# Designing a minibinder for a TlpA family protein disulfide reductase

The target is a TlpA family protein disulfide reductase from Prevotellaceae.

Target sequence: MNRLIIFVWAIAFSFAVNAQTKQFTDSIVVGDIAPEVISKDTLGVEYKLSDYRGHWVLLDFWASWCGDCRREIPTVKAIAKEYPELVIYGYSLDRTAEAWRNALRKYSLSWVNVSDVKGWSHSAPPFGIRWIPTTFLIDPSGVVRAVALNETDLKTQVDSILKNK

Starting binder: FEKLLEEIASSDGPTPKQERRLFRKLVKEARKLIKKKSKEIRKQMSKLLRRAKRRAKKSPAQGRNQAMYVIDQLLDID

Modelled complex:
Amino acid sequence: MNRLIIFVWAIAFSFAVNAQTKQFTDSIVVGDIAPEVISKDTLGVEYKLSDYRGHWVLLDFWASWCGDCRREIPTVKAIAKEYPELVIYGYSLDRTAEAWRNALRKYSLSWVNVSDVKGWSHSAPPFGIRWIPTTFLIDPSGVVRAVALNETDLKTQVDSILKNK
Amino acid sequence: FEKLLEEIASSDGPTPKQERRLFRKLVKEARKLIKKKSKEIRKQMSKLLRRAKRRAKKSPAQGRNQAMYVIDQLLDID
Repeated sequence: MNRLIIFVWAIAFSFAVNAQTKQFTDSIVVGDIAPEVISKDTLGVEYKLSDYRGHWVLLDFWASWCGDCRREIPTVKAIAKEYPELVIYGYSLDRTAEAWRNALRKYSLSWVNVSDVKGWSHSAPPFGIRWIPTTFLIDPSGVVRAVALNETDLKTQVDSILKNK
Repeated sequence: FEKLLEEIASSDGPTPKQERRLFRKLVKEARKLIKKKSKEIRKQMSKLLRRAKRRAKKSPAQGRNQAMYVIDQLLDID
């Protein structure tokens, strides 16, 4: 059942590629309401993205195997320190739970971090992500205000938006 | 394949040479998976894989990121 549904999605995605190239690159843009994310941390505790309405949220799609994601970690930690009211919501695209847990421990990632441990196939499609790291800065109303694909762009955009507070 | 993912995840600061080696291993895995797919999926995924190989010339890590996306999509498609 799920494989047939995913297969139909892949075919529909293929048909759309020729006419919908910007859909691959522009699935979620500034001004969109962020899709819901519901998943569990390594202890099985569930976290909903929508529970953080009323706060600025940085939604961070990453994975333990992603070198660019690992290089971004110091920047995300600095942002967390500079903006203590900013909620960071990490979503791992790992396919092995052990690699995910080991990376959380190795890099001392203390913010909310969740995964279904199914790679891109479940939580990423509503966001249209084809690259990681990808981070979304989400305002207290759930509206995306920035999308960043690297640590320099991330820091610049977060500062531009939040430093005026 | 899972052993390769564990190797990549446990690497701290791989050299450019190690990055290229890991990327080539991922391309080999992607090609194996592509062979098993329908003609239309093979065409689309081969196109994405060629793009990943071009990116890898400038940055093996970026090429790896794209190759992982291709593999991940193929694992969820029959």

All structures and binding changes here are computed by a model, and none is measured.

## Tyr69Trp

If Tyr69Trp is tested, it should come out level with the starting binder. Tyr69, on the binder's fourth helix, lies against target Trp120 and Arg130. The larger indole keeps that seat and also reaches target Phe24, with no evident benefit. Tyrosine stays for now.

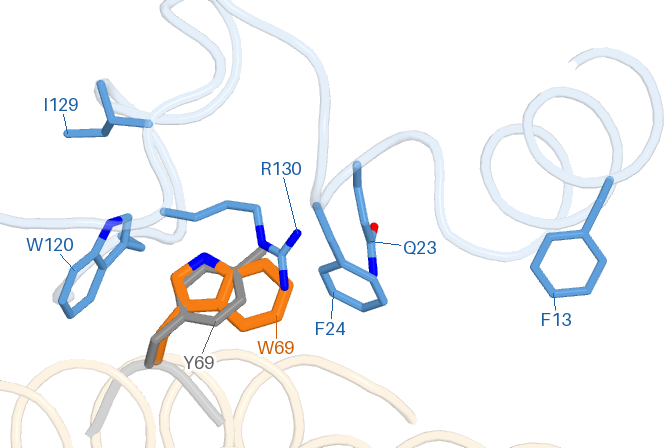
Tyr69Trp near target Phe24, Trp120 and Arg130, with the old side chain gray, the new one orange and target residues blue. Each close-up shows one of several predicted models, with close polar atoms joined by dashes; the text counts only contacts that most of the models share.

## Glu6Leu, Gly13Asn and Tyr69Trp

This combination is likely an improvement, and it becomes the current lead. Glu6, on the first helix, has no stable partner, whereas leucine settles against target Thr96, Glu98 and Ala99. Loop position 13 makes no lasting contact before or after, and Trp69 again covers target Trp120 and Arg130. I suspect Leu6, which adds nonpolar packing and removes an acid near Glu98, but it is never tried alone.

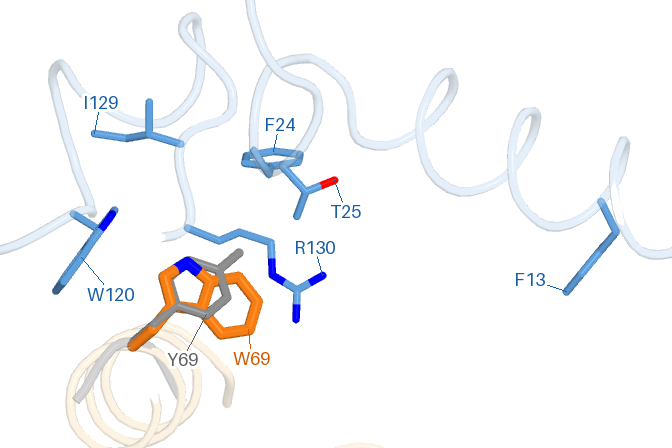
Tyr69Trp beside target Trp120 and Arg130.

## Ala61Val

Against the current lead, the predicted binding outcome for Ala61Val is a gain. Ala61, on the fourth helix, only grazes target Asp68, while valine rests on Gly67. Glycine leaves its backbone exposed, so a small branched side chain plausibly makes a closer fit there. Val61 is kept, even though binder Asp12 loses its hydrogen bond to target Tyr107.

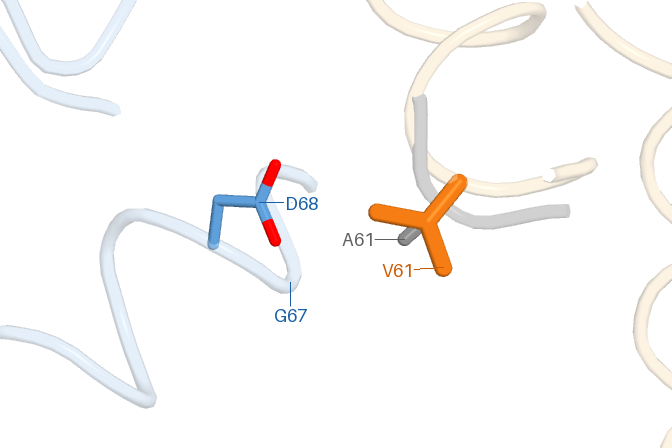
Ala61Val next to target Gly67 and Asp68.

## Leu5Val, Ala9Gly and Asn65Tyr

If this mutant is tested, it should fall far behind the current lead. The model cannot place it reliably, so we can only consider what is disturbed. Leu5 sits on target Trp65, and Ala9 touches target Ser64 while its backbone hydrogen-bonds to Arg70. Binder Asn65 lies against target Trp131 and Ile132 and bonds to the Ile132 backbone. Glycine may loosen the first helix, and tyrosine may be too bulky for the asparagine's place. None is retained.

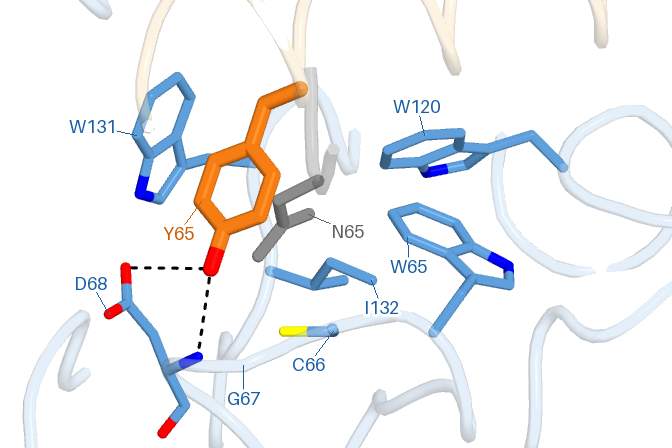
Asn65Tyr among target Trp65, Trp131 and Ile132.

## Lys17Arg

Lys17Arg is likely a wash. Neither side chain engages the target from this position on the second helix, and the charge is conserved, so the interface has little to respond to. The current lead keeps its lysine.

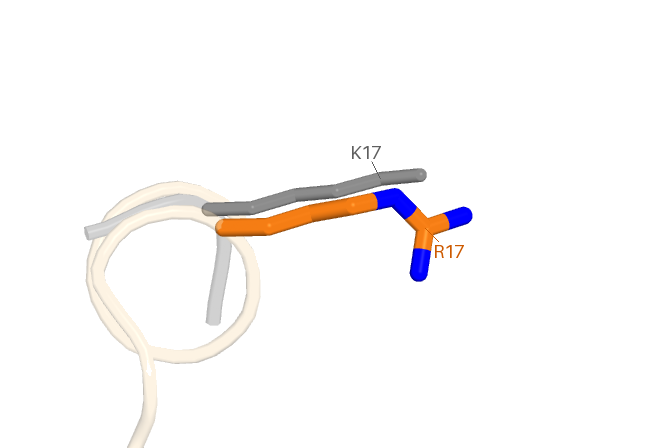
Lys17Arg, with no target residue near enough to be drawn.

## Glu2Val, Leu5Met and Gln66Arg

The computed outcome for these substitutions is a large loss, with no trustworthy binding arrangement. In the current lead, which stands, Glu2 skims target Arg95 and Thr96, Leu5 contacts target Trp65, and Gln66 leans on target Trp131. Arginine at 66 would bring positive charge toward the loop bearing target Arg130. That is a possible liability, though its effect cannot be separated from the other two.

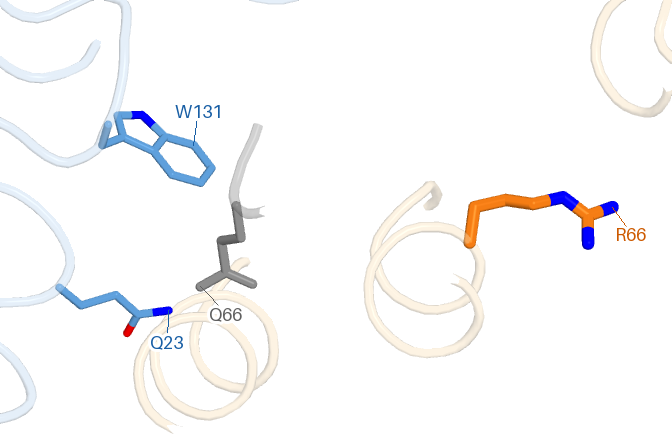
Gln66Arg near target Gln23 and Trp131, with the mutant laid onto the earlier design's pose.

## Glu2Gln and Ala9Asp

If this pair is tested, it should trail the current lead by a wide margin, so both are dropped. Gln2 brushes target Arg95 and Thr96 just as glutamate does. Position 9 changes more: alanine's contacts with target Ser64 and Arg70 give way to packing on Ala99 and a backbone hydrogen bond to Lys106. My reading is that the spot beside Ser64 suits a methyl group and accommodates a carboxylate poorly.

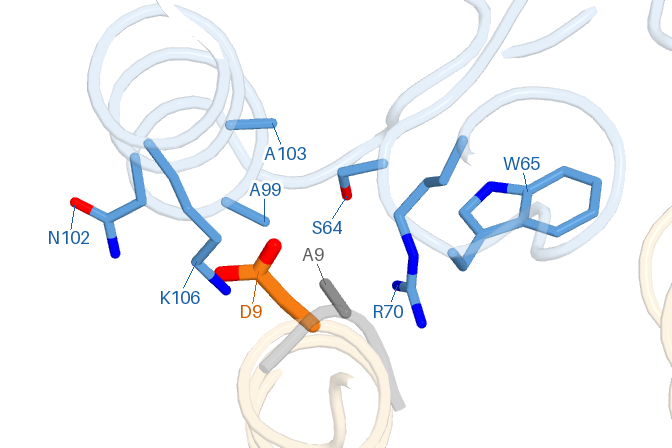
Ala9Asp amid target Ser64, Arg70, Ala99 and Lys106.

## Ser10Asp, Arg64Ile and Gln66Met

This trio is likely a step forward, and it takes over as the current lead. Binder Arg64 hydrogen-bonds to the backbone of target Trp65 but sits close to the like-charged Arg70. Isoleucine gives up the bond and only grazes Trp65, yet it removes that presumed repulsion. Met66 follows glutamine onto target Trp131, offering a less polar surface to the ring. Asp10, like serine, is barely in reach of target Lys106. The binder also shifts, bringing Val61 onto target Asp68, so no single substitution can claim the gain.

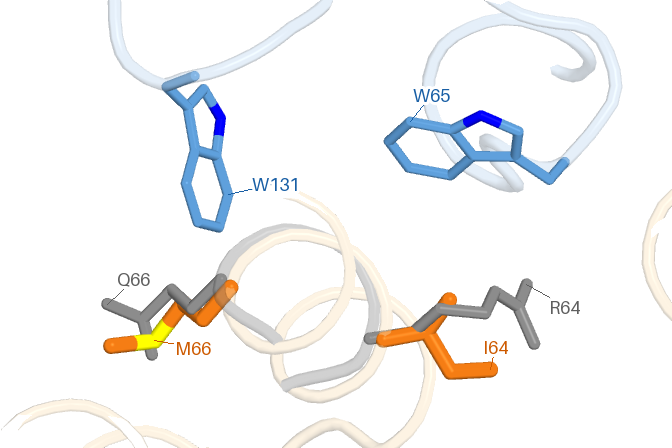
Arg64Ile and Gln66Met by target Trp65 and Trp131, with the old binder laid onto the new pose.

## Glu2Leu, Ala9Phe and Gln73Glu

Relative to the current lead, the modelled outcome for this mutant is a loss. Leu2 firms up a marginal contact with target Thr96, while Glu73 abandons a faint one with Trp120. Phe9 leaves target Ser64, and its backbone bonds to Lys106. The binder moves, pulling Leu6 off Thr96 and breaking the hydrogen bond from the Ile8 backbone to target Arg70. A ring at position 9 probably pushes the first helix out of place. The mutant is set aside.

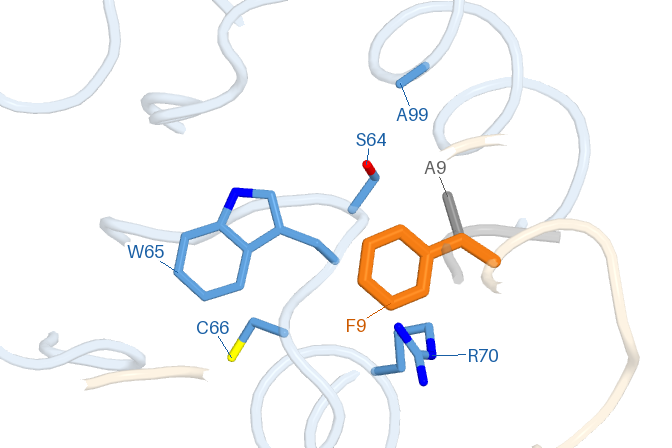
Ala9Phe near target Ser64, Trp65 and Arg70.

## Asp12Gln, Met68Leu and Gln73Arg

If these substitutions are tested together, they should come out well below the current lead, and they are discarded. No dependable complex emerges. The mutant removes Asp12's salt bridge to target Lys106, replaces the flexible Met68 on target Trp65 with a branched side chain, and adds positive charge where Gln73 skirts target Trp120. Which matters most is unresolved.

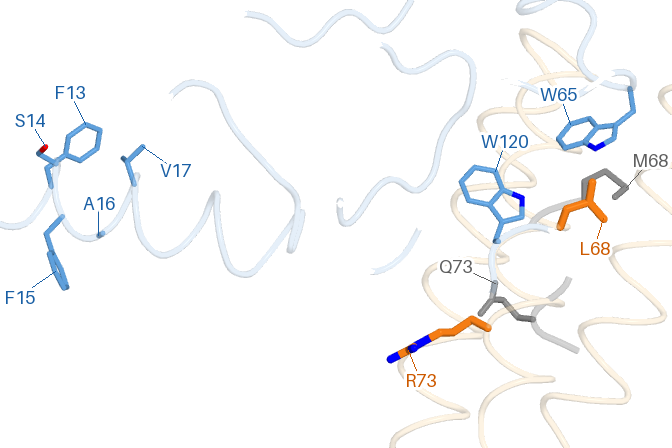
Gln73Arg and Met68Leu, with target Phe15, Trp65 and Trp120 among the residues drawn.

## Asp10Lys and Asn65Gln

This pair is likely a setback, despite some new contacts. Gln65 preserves asparagine's contact with target Trp131 and its bond to the Ile132 backbone, and adds packing on target Trp65 and Ile132. Lys10 gains a backbone hydrogen bond to target Lys106, and binder Ala9 reaches Ala99, but Leu6 loses Thr96. Placing one lysine near another may cost something, as may fitting a longer amide at 65. The current lead is unchanged.

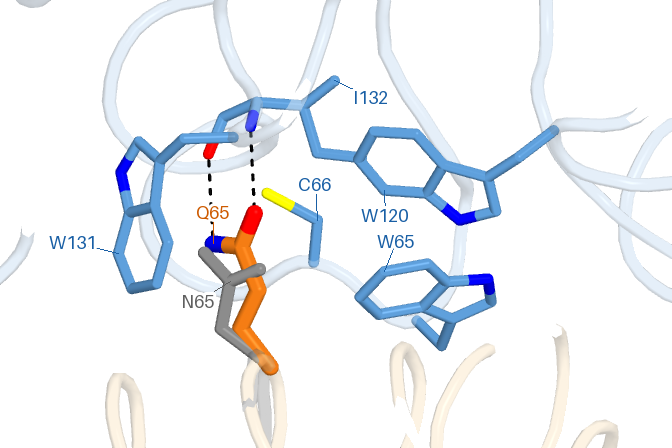
Asn65Gln among target Trp65, Trp131 and Ile132, with the old binder laid onto the new pose.

## Asp10Asn and Asp12Gly

Compared with the current lead, the expected outcome for this pair is a wash, and both aspartates stay. Asn10 only brushes target Asn102 and Lys106. Gly12 forfeits the Lys106 salt bridge, but its backbone hydrogen-bonds to target Arg70, which binder Ser11 now also engages. The loop seems able to trade one polar attachment for another, so the salt bridge looks replaceable.

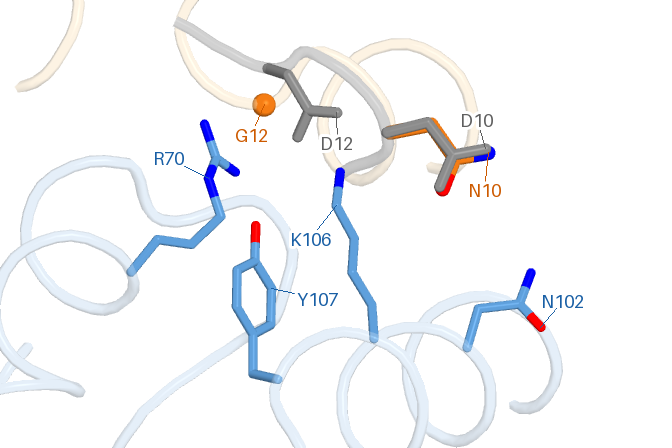
Asp12Gly and Asp10Asn near target Arg70, Asn102 and Lys106.

## Leu22Trp and Leu75Ile

If this mutant is tested, it should come out ahead, and it becomes the current lead. The local contacts do not explain why: position 22, on the second helix, has no steady target partner either way, and Ile75 lies along target Arg95 as leucine does. The binder does reposition, however, so that Leu5 and Ile64 pack against target Trp65 and the Asp10 backbone bonds to Lys106. The benefit may be indirect, through how the helices sit together.

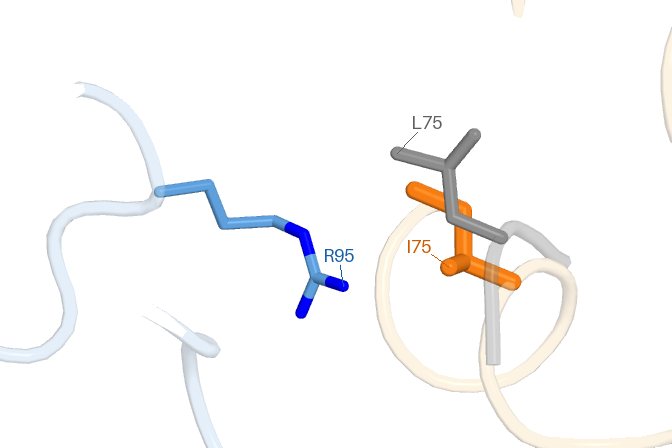
Leu75Ile against target Arg95.

## Ile8Tyr, Asp12Thr and Arg55Gln

These substitutions are likely a step backward and are not adopted. Tyr8 reproduces isoleucine's contacts with target Trp65 and Arg70. Thr12 reduces the Lys106 salt bridge to a hydrogen bond, and Gln55, on the third helix, loses a glancing contact with target Trp131. Binder Ala9, Asp10 and Ser11 pick up target Ala99, Asn102 and Arg70, respectively, but Ile64 comes off Trp65. Perhaps the tyrosine disturbs packing around that tryptophan more than the new contacts can offset.

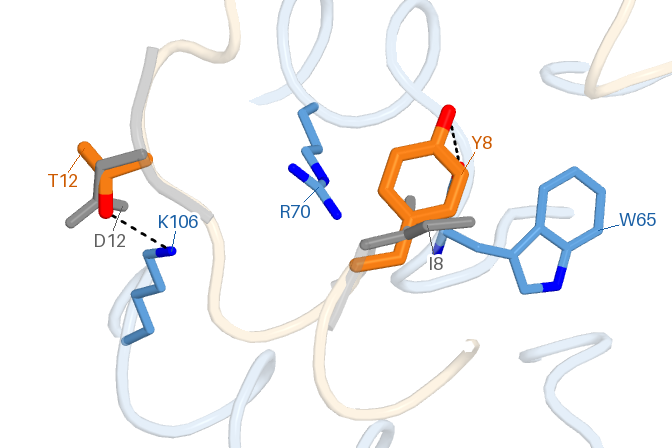
Ile8Tyr and Asp12Thr beside target Trp65, Arg70 and Lys106.

## Leu5Val, Ile41Val and Arg55Lys

The predicted outcome for this mutant is a tie with the current lead, which stays. Val5 still contacts target Trp65, while Val41 and Lys55 surrender only marginal contacts with target Gln20 and Trp131. Valine's acceptability at 5 here suggests that its earlier collapse owed more to the accompanying Ala9Gly or Asn65Tyr, although the background differs.

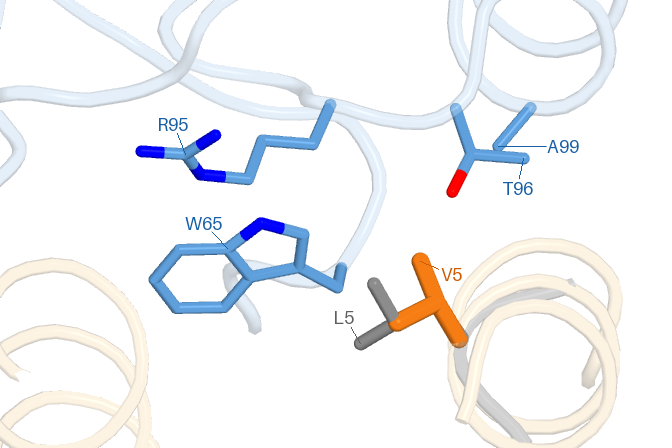
Leu5Val near target Trp65, Arg95, Thr96 and Ala99.

## The final design and what the target favors

The best design overall is the Leu22Trp and Leu75Ile mutant, which also carries Glu6Leu, Ser10Asp, Gly13Asn, Ala61Val, Arg64Ile, Gln66Met and Tyr69Trp. It is predicted to bind far better than the starting binder, with a confidently modelled interface.

Final binder: FEKLLLEIADSDNPTPKQERRWFRKLVKEARKLIKKKSKEIRKQMSKLLRRAKRRAKKSPVQGINMAMWVIDQLIDID

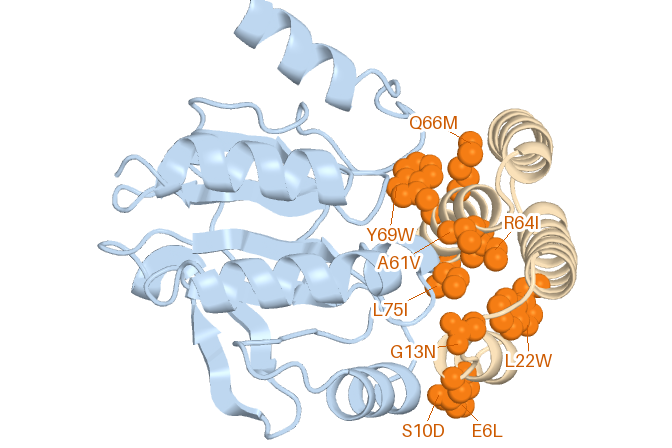
The whole final complex, with the target pale blue, the binder pale orange and side chains that differ from the start as orange spheres.

The predictions favor a binder whose first and fourth helices cover the target's tryptophans. Nonpolar side chains at binder positions 5, 8, 64 and 68 surround target Trp65. Binder Gln62, Asn65 and Met66 meet Trp131, and either tyrosine or tryptophan at 69 covers Trp120 and Arg130. Aliphatic residues extend the footprint: Leu6 on the target's Thr96 to Ala99 stretch, Val61 on Gly67 and Asp68, and Ile75 on Arg95. Of the favorable substitutions, only Ala61Val is demonstrated alone.

The favored polar contacts pair binder acids with target bases. Asp72 and Asp76 form salt bridges with Arg95 and hydrogen-bond to the Trp120 backbone and Ser121, respectively, though neither is ever varied. Asp12 pairs with Lys106 but appears negotiable.

The models argue for keeping alanine at 9 and asparagine at 65, since every mutant altering either does worse, albeit always with other substitutions. They also suggest avoiding bulk at 8 and positive charge at 10, 64 or 66, near the target's basic residues.